A binder for this site on the DUF86 domain-containing protein faces a problem of mixed chemistry. The surface is largely helical, with nonpolar side chains lying among acidic, basic and amide groups, and covering the former risks stripping water from the latter without supplying new partners.

The target sequence was: MKEEDRVYLKHILDAISTIEQYVGSSSYDEFLGNRLLQDGVIRQIQIIGEASKKLSSELKQKYPQIPWKDIVGMRDKIVHDYLGVDPEVVWKTISGNIPEFKKEVSLLMEMES

The starting design was a 63-residue minibinder: SREELIERRHELVRRRWTLIRMLMFNDFSLDGSGMTREEVEAELEEVDRELDEVEAALEAMAQ

Predicted starting complex, target first:
């Protein structure tokens, strides 16, 4: 694995950890009522997508089960239509998709070590 | 078989991302189905339930 890819994968995991720290034990209703929290989480999702975009094609082709295009696509939505980003969908993303992605990236890092 | 469960898990994860994209982009024609938002949300719950079942089955096979 290229060292640049390792750096970007670490950025991905750091951004996920930051989401986890920001959310903490917040309920869904607390998340929906907290614009600062929403904006912070959305920024971290954007960082995840940007780092994922910079990963080598070689690495992404080796792990096609990881939905790289979807993750990059979320970043594209945020950059081009931030006002259209629905915090309810953000919550669904960080509650289900991001945890699964974290598992896959962590396993990838272990396999490439 | 373990391989069948792993393949099914990957399918479910991919489907979950498709459903999330439909919700995020407010575009319910991504897979050509023309689903309503309520149908997408219902399928998302079904995907999550099946993911739990697949994960439990994989965990049981590892013992």
């Amino acid at each position: 694995m290229k060292e640049e890819d390792r750096v970007y994968l670490k950025h991905i995991l750091d951004a996920i950890s930051t989401i986890e720290q920001y959310v903490g034990s917040s309920s869904y209703d607390e998340f929906l009522g907290n614009r600062l929290l929403q904006d912070g989480v959305i920024r971290q999702i954007q960082i995840i997508g940007e780092a994922s975009k910079k990963l080598s094609s070689e690495l992404k082709q080796k792990y096609p089960q990881i939905p790289w295009k979807d993750i990059v696509g979320m970043r594209d939505k945020i950059v081009h239509d931030y006002l259209g980003v629905d915090p309810e969908v953000v919550w669904k993303t960080i509650s289900g998709n991001i945890p699964e992605f974290k598992k896959e990236v962590s396993l990838l890092m272990e396999m490439e070590s | 078989s373990r391989e069948e469960l792993i393949e099914r898990r990957h399918e479910l994860v991919r489907r979950r991302w498709t459903l999330i994209r439909m919700l995020m982009f407010n575009d319910f024609s991504l897979d050509g189905s023309g689903m309503t938002r309520e149908e997408v949300e219902a399928e998302l719950e079904e995907v999550d339930r099946e993911l739990d079942e697949v994960e439990a089955a994989l965990e049981a096979m590892a013992q």

All structures and changes in binding described here were computed, and none was measured. Initially, the binder's first helix supplied most of the interface: Trp17 lay against target Pro67, Asp70, Ile71, Met74 and Asn97, while binder Ile20, Leu23 and Met24 gathered around target Val89. Each step mutated the best design so far, termed the baseline, and was judged against it.

## Step 1: R21H

Predicted affinity increased with R21H. Binder Arg21, on the first helix, had formed a salt bridge with target Asp70. Histidine instead hydrogen-bonded to that residue's backbone and also touched target Gly73, while binder Met24 gained contact with target Val85. A compact polar ring may have fitted this spot better than a long cation. The mutation entered the baseline.

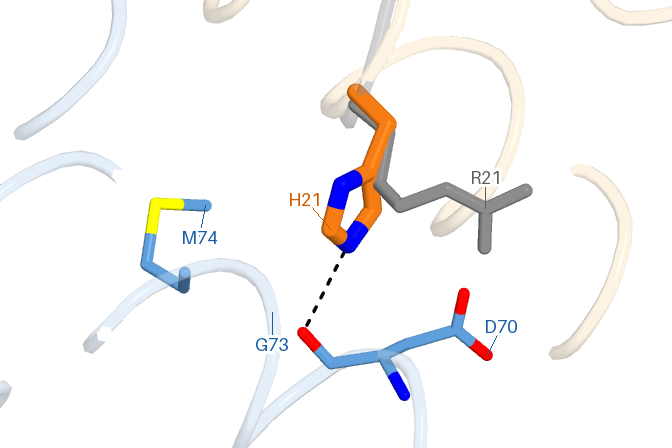
R21H beside target Asp70, Gly73 and Met74, with the old side chain gray, the new one orange and target residues blue. Each close-up shows one of several predicted models, with close polar atoms joined by dashes; the text counts only contacts that most of the models share.

## Step 2: V13A+L44D

V13A+L44D was predicted to diminish binding greatly. Binder Val13 had rested against target Glu100, and Leu44, on the second helix, against target Lys92. No reliable complex emerged. Both mutations removed nonpolar surface that could cover the carbon stems of these charged residues, a possible cause.

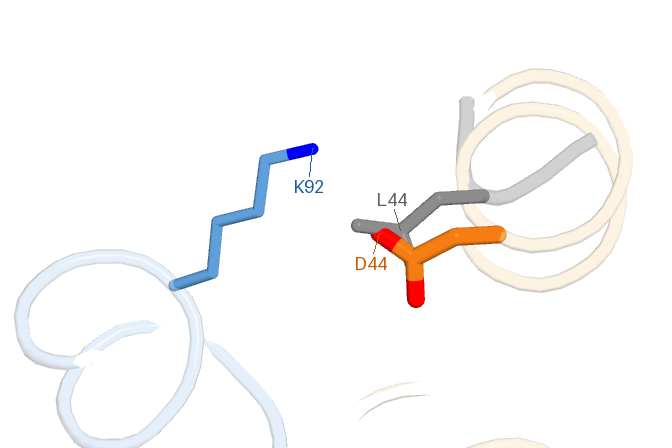
The L44D mutation beside target Lys92.

## Step 3: W17F+H21M

The W17F+H21M variant underperformed markedly in silico. Binder Phe17 kept tryptophan's neighbours and added target Met74, whereas binder Met21 touched only Met74, giving up target Gly73 and the hydrogen bond to Asp70. Either the smaller ring or the missing bond could have been responsible.

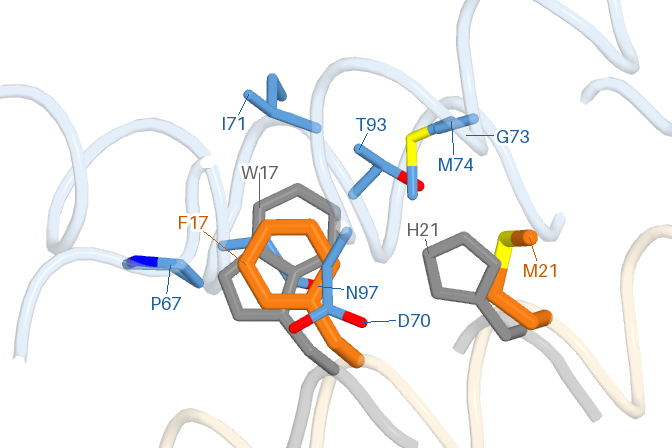
W17F+H21M among target Pro67, Asp70, Ile71, Met74 and Asn97.

## Step 4: I20A+M61L

With I20A+M61L, predicted affinity decreased sharply. Binder Ile20 had leaned on target Val89 and Lys92, but alanine merely grazed the surface. Binder position 61 had no lasting contact before or after, making truncation at 20 the likelier cause. A new salt bridge from binder Arg9 to target Glu100 evidently did not compensate.

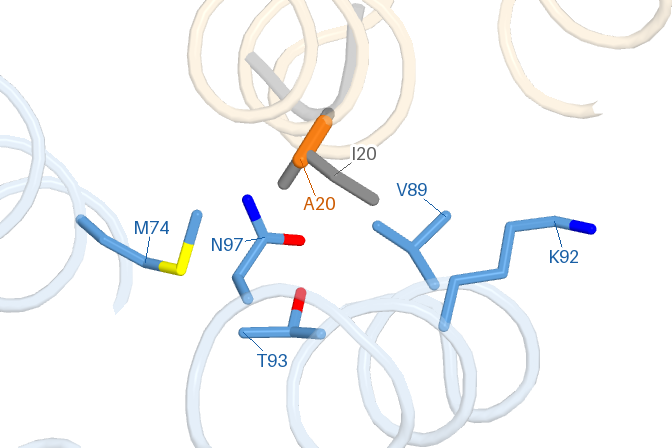
I20A facing target Met74, Val89, Lys92 and Asn97.

## Step 5: R16P+I20S

R16P+I20S made the design far less likely to bind, by the model. Binder Arg16 had hydrogen-bonded to target Asn97 and the Lys92 backbone, and the variant could not be placed with confidence. Proline cannot donate those bonds and tends to disrupt helices, while serine lacks isoleucine's bulk; either might have mattered.

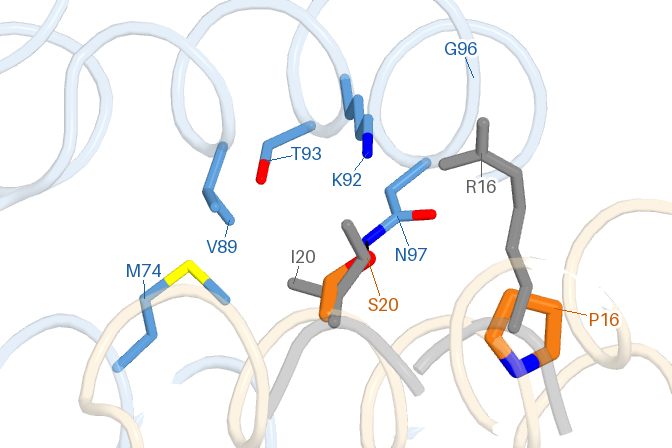
R16P+I20S near target Val89, Lys92, Gly96 and Asn97.

## Step 6: H10N+I20Y

A large decrease in predicted affinity followed H10N+I20Y. Binder His10 had touched target Gln65, and binder Ile20 target Val89 and Lys92, but the new arrangement was uncertain. Tyrosine may have been too bulky here, although its effect was not separated from that of asparagine.

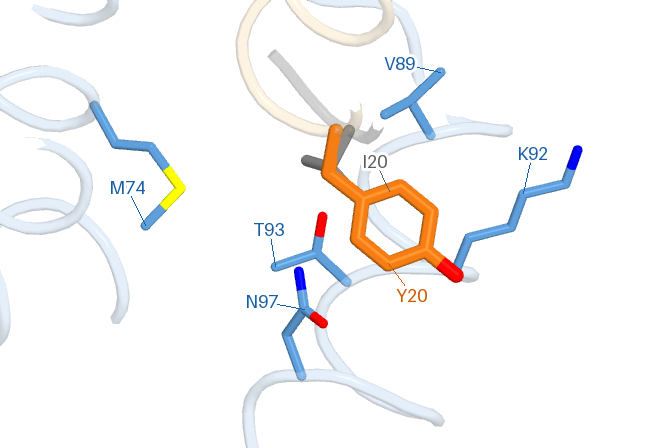
The I20Y mutation beside target Val89, Lys92 and Thr93.

## Step 7: R16Q+I20M

R16Q+I20M underperformed the baseline by a wide margin in silico, and gave no dependable binding geometry. Both new residues suit helices, suggesting a problem at the interface. Glutamine may have fallen short of arginine's target partners, Lys92 and Asn97, and flexible methionine may have substituted poorly for branched isoleucine.

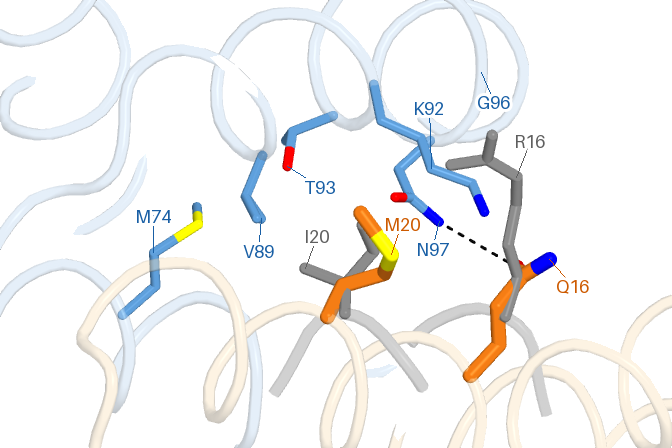
R16Q+I20M near target Val89, Lys92 and Asn97.

## Step 8: M24Q+E41S

M24Q+E41S was predicted to diminish binding. Binder Met24 had nestled among target Met74, Lys77, Val85 and Val89. Glutamine kept much of this packing and hydrogen-bonded to the backbone of target Asp86, while its own backbone bonded to Lys77. Binder position 41 made no persistent contact either way, so desolvating an amide among nonpolar groups may have outweighed those bonds.

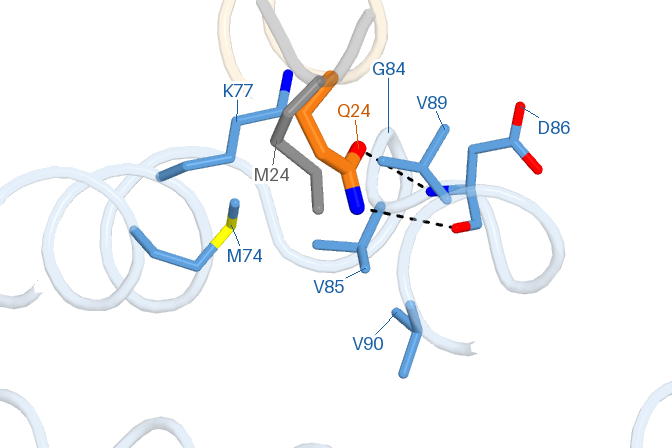
M24Q among target Met74, Lys77, Val85, Asp86 and Val89.

## Step 9: W17Y+H21Y

By the model, W17Y+H21Y was much less likely to bind. The original binder residues had both bordered target Asp70, and the tyrosines could not be located reliably. A phenol reproduces neither tryptophan's broad face nor histidine's hydrogen-bonding geometry, so both mutations remained suspect.

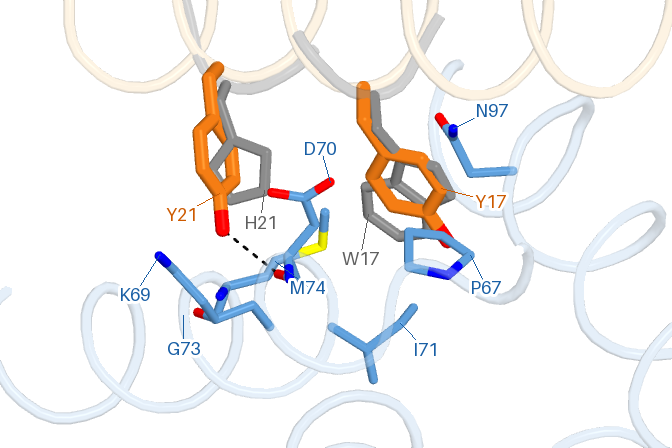
W17Y+H21Y around target Pro67, Asp70, Ile71 and Gly73.

## Step 10: H10D+V13S

Predicted affinity decreased with H10D+V13S. Binder position 10 exchanged its contact with target Gln65 for a negative charge near target Glu104, and binder Ser13 only brushed target Glu100, where valine had packed. Repulsion and reduced packing were both plausible contributors.

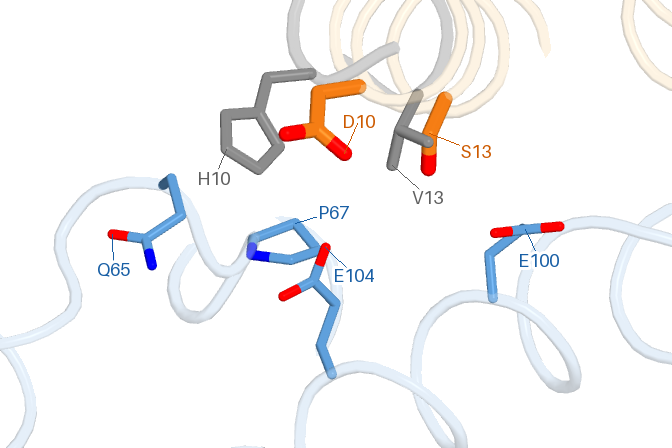
H10D+V13S opposite target Gln65, Glu100 and Glu104.

## Step 11: V13T+M24S

V13T+M24S strongly underperformed in silico, leaving no trustworthy complex to inspect. Serine was probably too short to cover target Met74, Val85 and Val89 as binder Met24 had done. Threonine preserved valine's shape at binder position 13, though its added polarity could also have contributed.

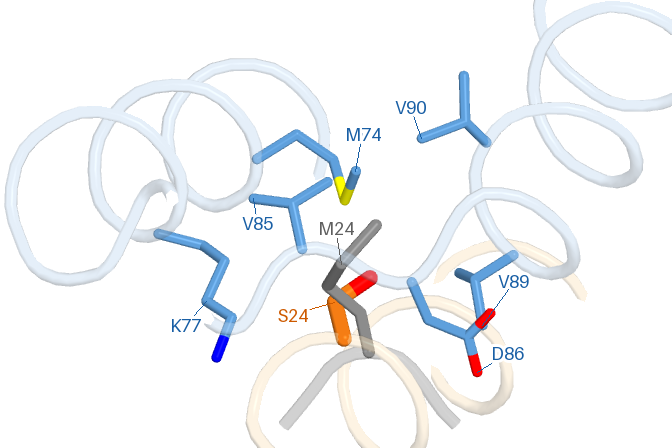
M24S facing target Met74, Lys77, Val85 and Val89.

## Step 12: V13G+H21A

The V13G+H21A pair was predicted to diminish binding severely. Binder Gly13 lost touch with target Glu100, and binder Ala21 met target Asp70 without a hydrogen bond. Glycine may also have loosened the helix. Gains elsewhere, including binder Trp17 reaching target Phe101, were insufficient.

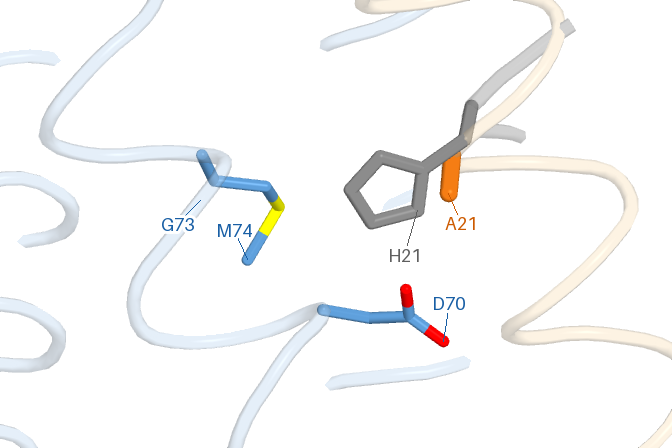
The H21A mutation beside target Asp70, Gly73 and Met74.

## Step 13: W17F+I20Y

Predicted affinity decreased steeply for W17F+I20Y, and the baseline still carried R21H alone. No credible placement showed what replaced the packing of binder Trp17 near target Ile71, or binder Ile20 near target Val89. Each mutation had already appeared in an unfavorable pair, but neither had been isolated.

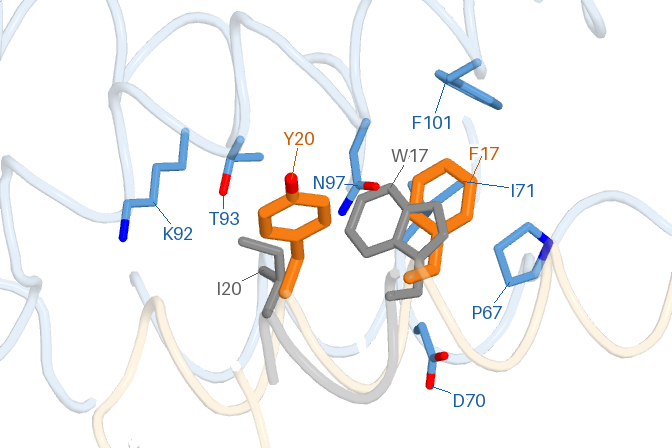
W17F+I20Y among target Pro67, Ile71, Lys92 and Asn97.

## Step 14: I20T+F25T

I20T+F25T was predicted to boost binding, and both mutations were retained. Binder Thr20 traded contact with target Val89 and Lys92 for a hydrogen bond to Asn97, while binder Thr25 kept phenylalanine's contact with target Lys77. Binder Trp17 gained target Thr93, Ile98 and Phe101, although binder His21 lost its backbone bond and Met24 its contact with target Val85. Unlike the other replacements at 20, threonine shares isoleucine's β-branching, which may have preserved fit while adding a hydroxyl. Neither mutation could be credited alone.

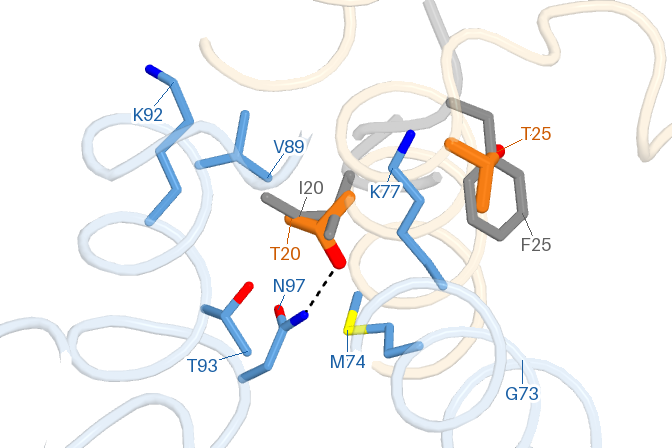
I20T+F25T near target Lys77, Val89, Lys92 and Asn97.

## Step 15: V13H+T18K

V13H+T18K outperformed the baseline in silico and replaced it. Binder His13 lay against target Glu100, as valine had. At binder position 18, also on the first helix, a hydrogen bond to target Asp70 became a salt bridge with added packing, and binder Met24 regained target Val85. Charge complementarity offered a reasonable explanation, though histidine may have shared in the gain.

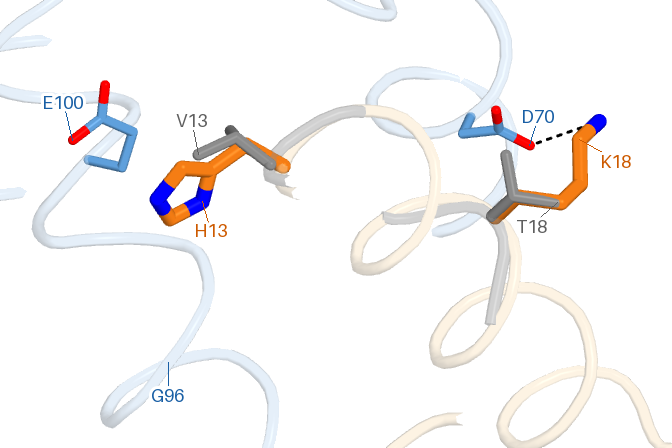
V13H+T18K opposite target Asp70, Gly96 and Glu100.

## Step 16: H21F

H21F left the design less likely to bind, by the model. Binder His21 by now hydrogen-bonded to target Asp70 again; phenylalanine abandoned that residue and lay against target Gly73 and Met74. Binder Arg14 also lost target Pro67. This single mutation suggested that aromatic packing could not replace histidine's polar contact.

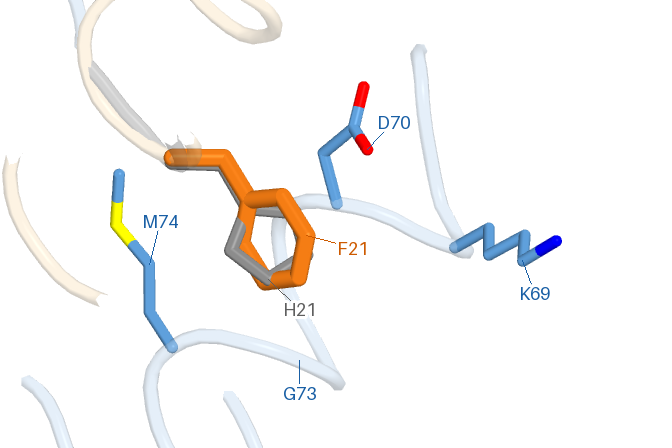
H21F beside target Asp70, Gly73 and Met74.

## Step 17: H21K+T25F

With H21K+T25F, predicted affinity decreased. Binder Lys21 formed a salt bridge with target Asp70, but binder Lys18 lost its own, suggesting competition for the carboxylate. Binder Phe25 spread beyond target Lys77 to Gly73 and Asp76, while binder Trp17 lost target Phe101, so a shift in seating may also have contributed.

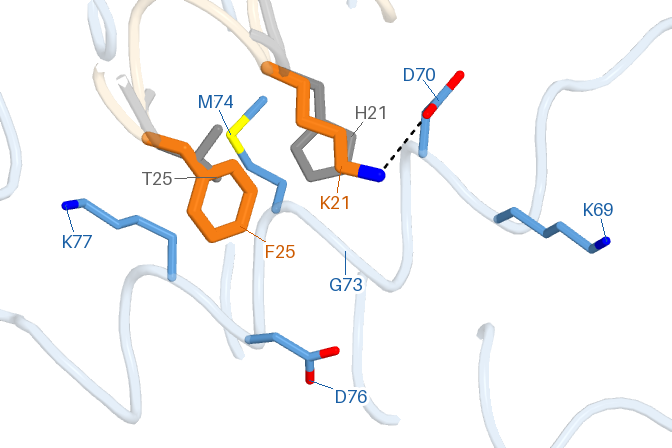
H21K+T25F near target Asp70, Gly73, Asp76 and Lys77.

## The resulting design and the site's preferences

The best design came from step 15 and carried V13H+T18K+I20T+R21H+F25T. It far outperformed the start in silico, with a confidently predicted interface.

Its sequence was: SREELIERRHELHRRRWKLTHMLMTNDFSLDGSGMTREEVEAELEEVDRELDEVEAALEAMAQ

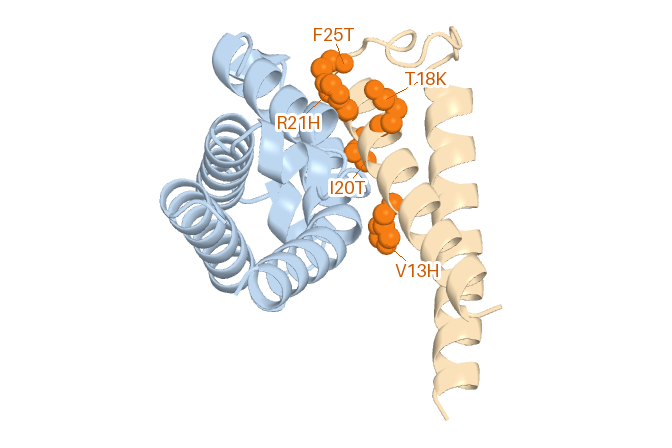
The whole final complex, with the target pale blue, the binder pale orange and side chains that differ from the start as orange spheres.

The predictions favored a helix presenting two hydrophobic anchors: binder Trp17 among target Pro67, Ile71, Met74, Ile98 and Phe101, and binder Met24 against target Met74, Val85, Val89 and Val90. Alongside them, binder Arg16 and a small, branched Thr20 hydrogen-bonded to target Asn97. Target Asp70 was best served by a cation at binder position 18 and histidine at 21, the latter being the only preference supported by single mutations. At the edges, binder His10 and His13 met target Glu104 and Glu100, and threonine sufficed at binder position 25.

The predictions disfavored arginine, lysine or nonpolar replacements at binder position 21. On the less certain evidence of paired mutations, they also argued against smaller rings at 17, polar residues at 24, an acid at 10 or 44, very small residues at 13, replacing Arg16, and side chains without β-branching at 20.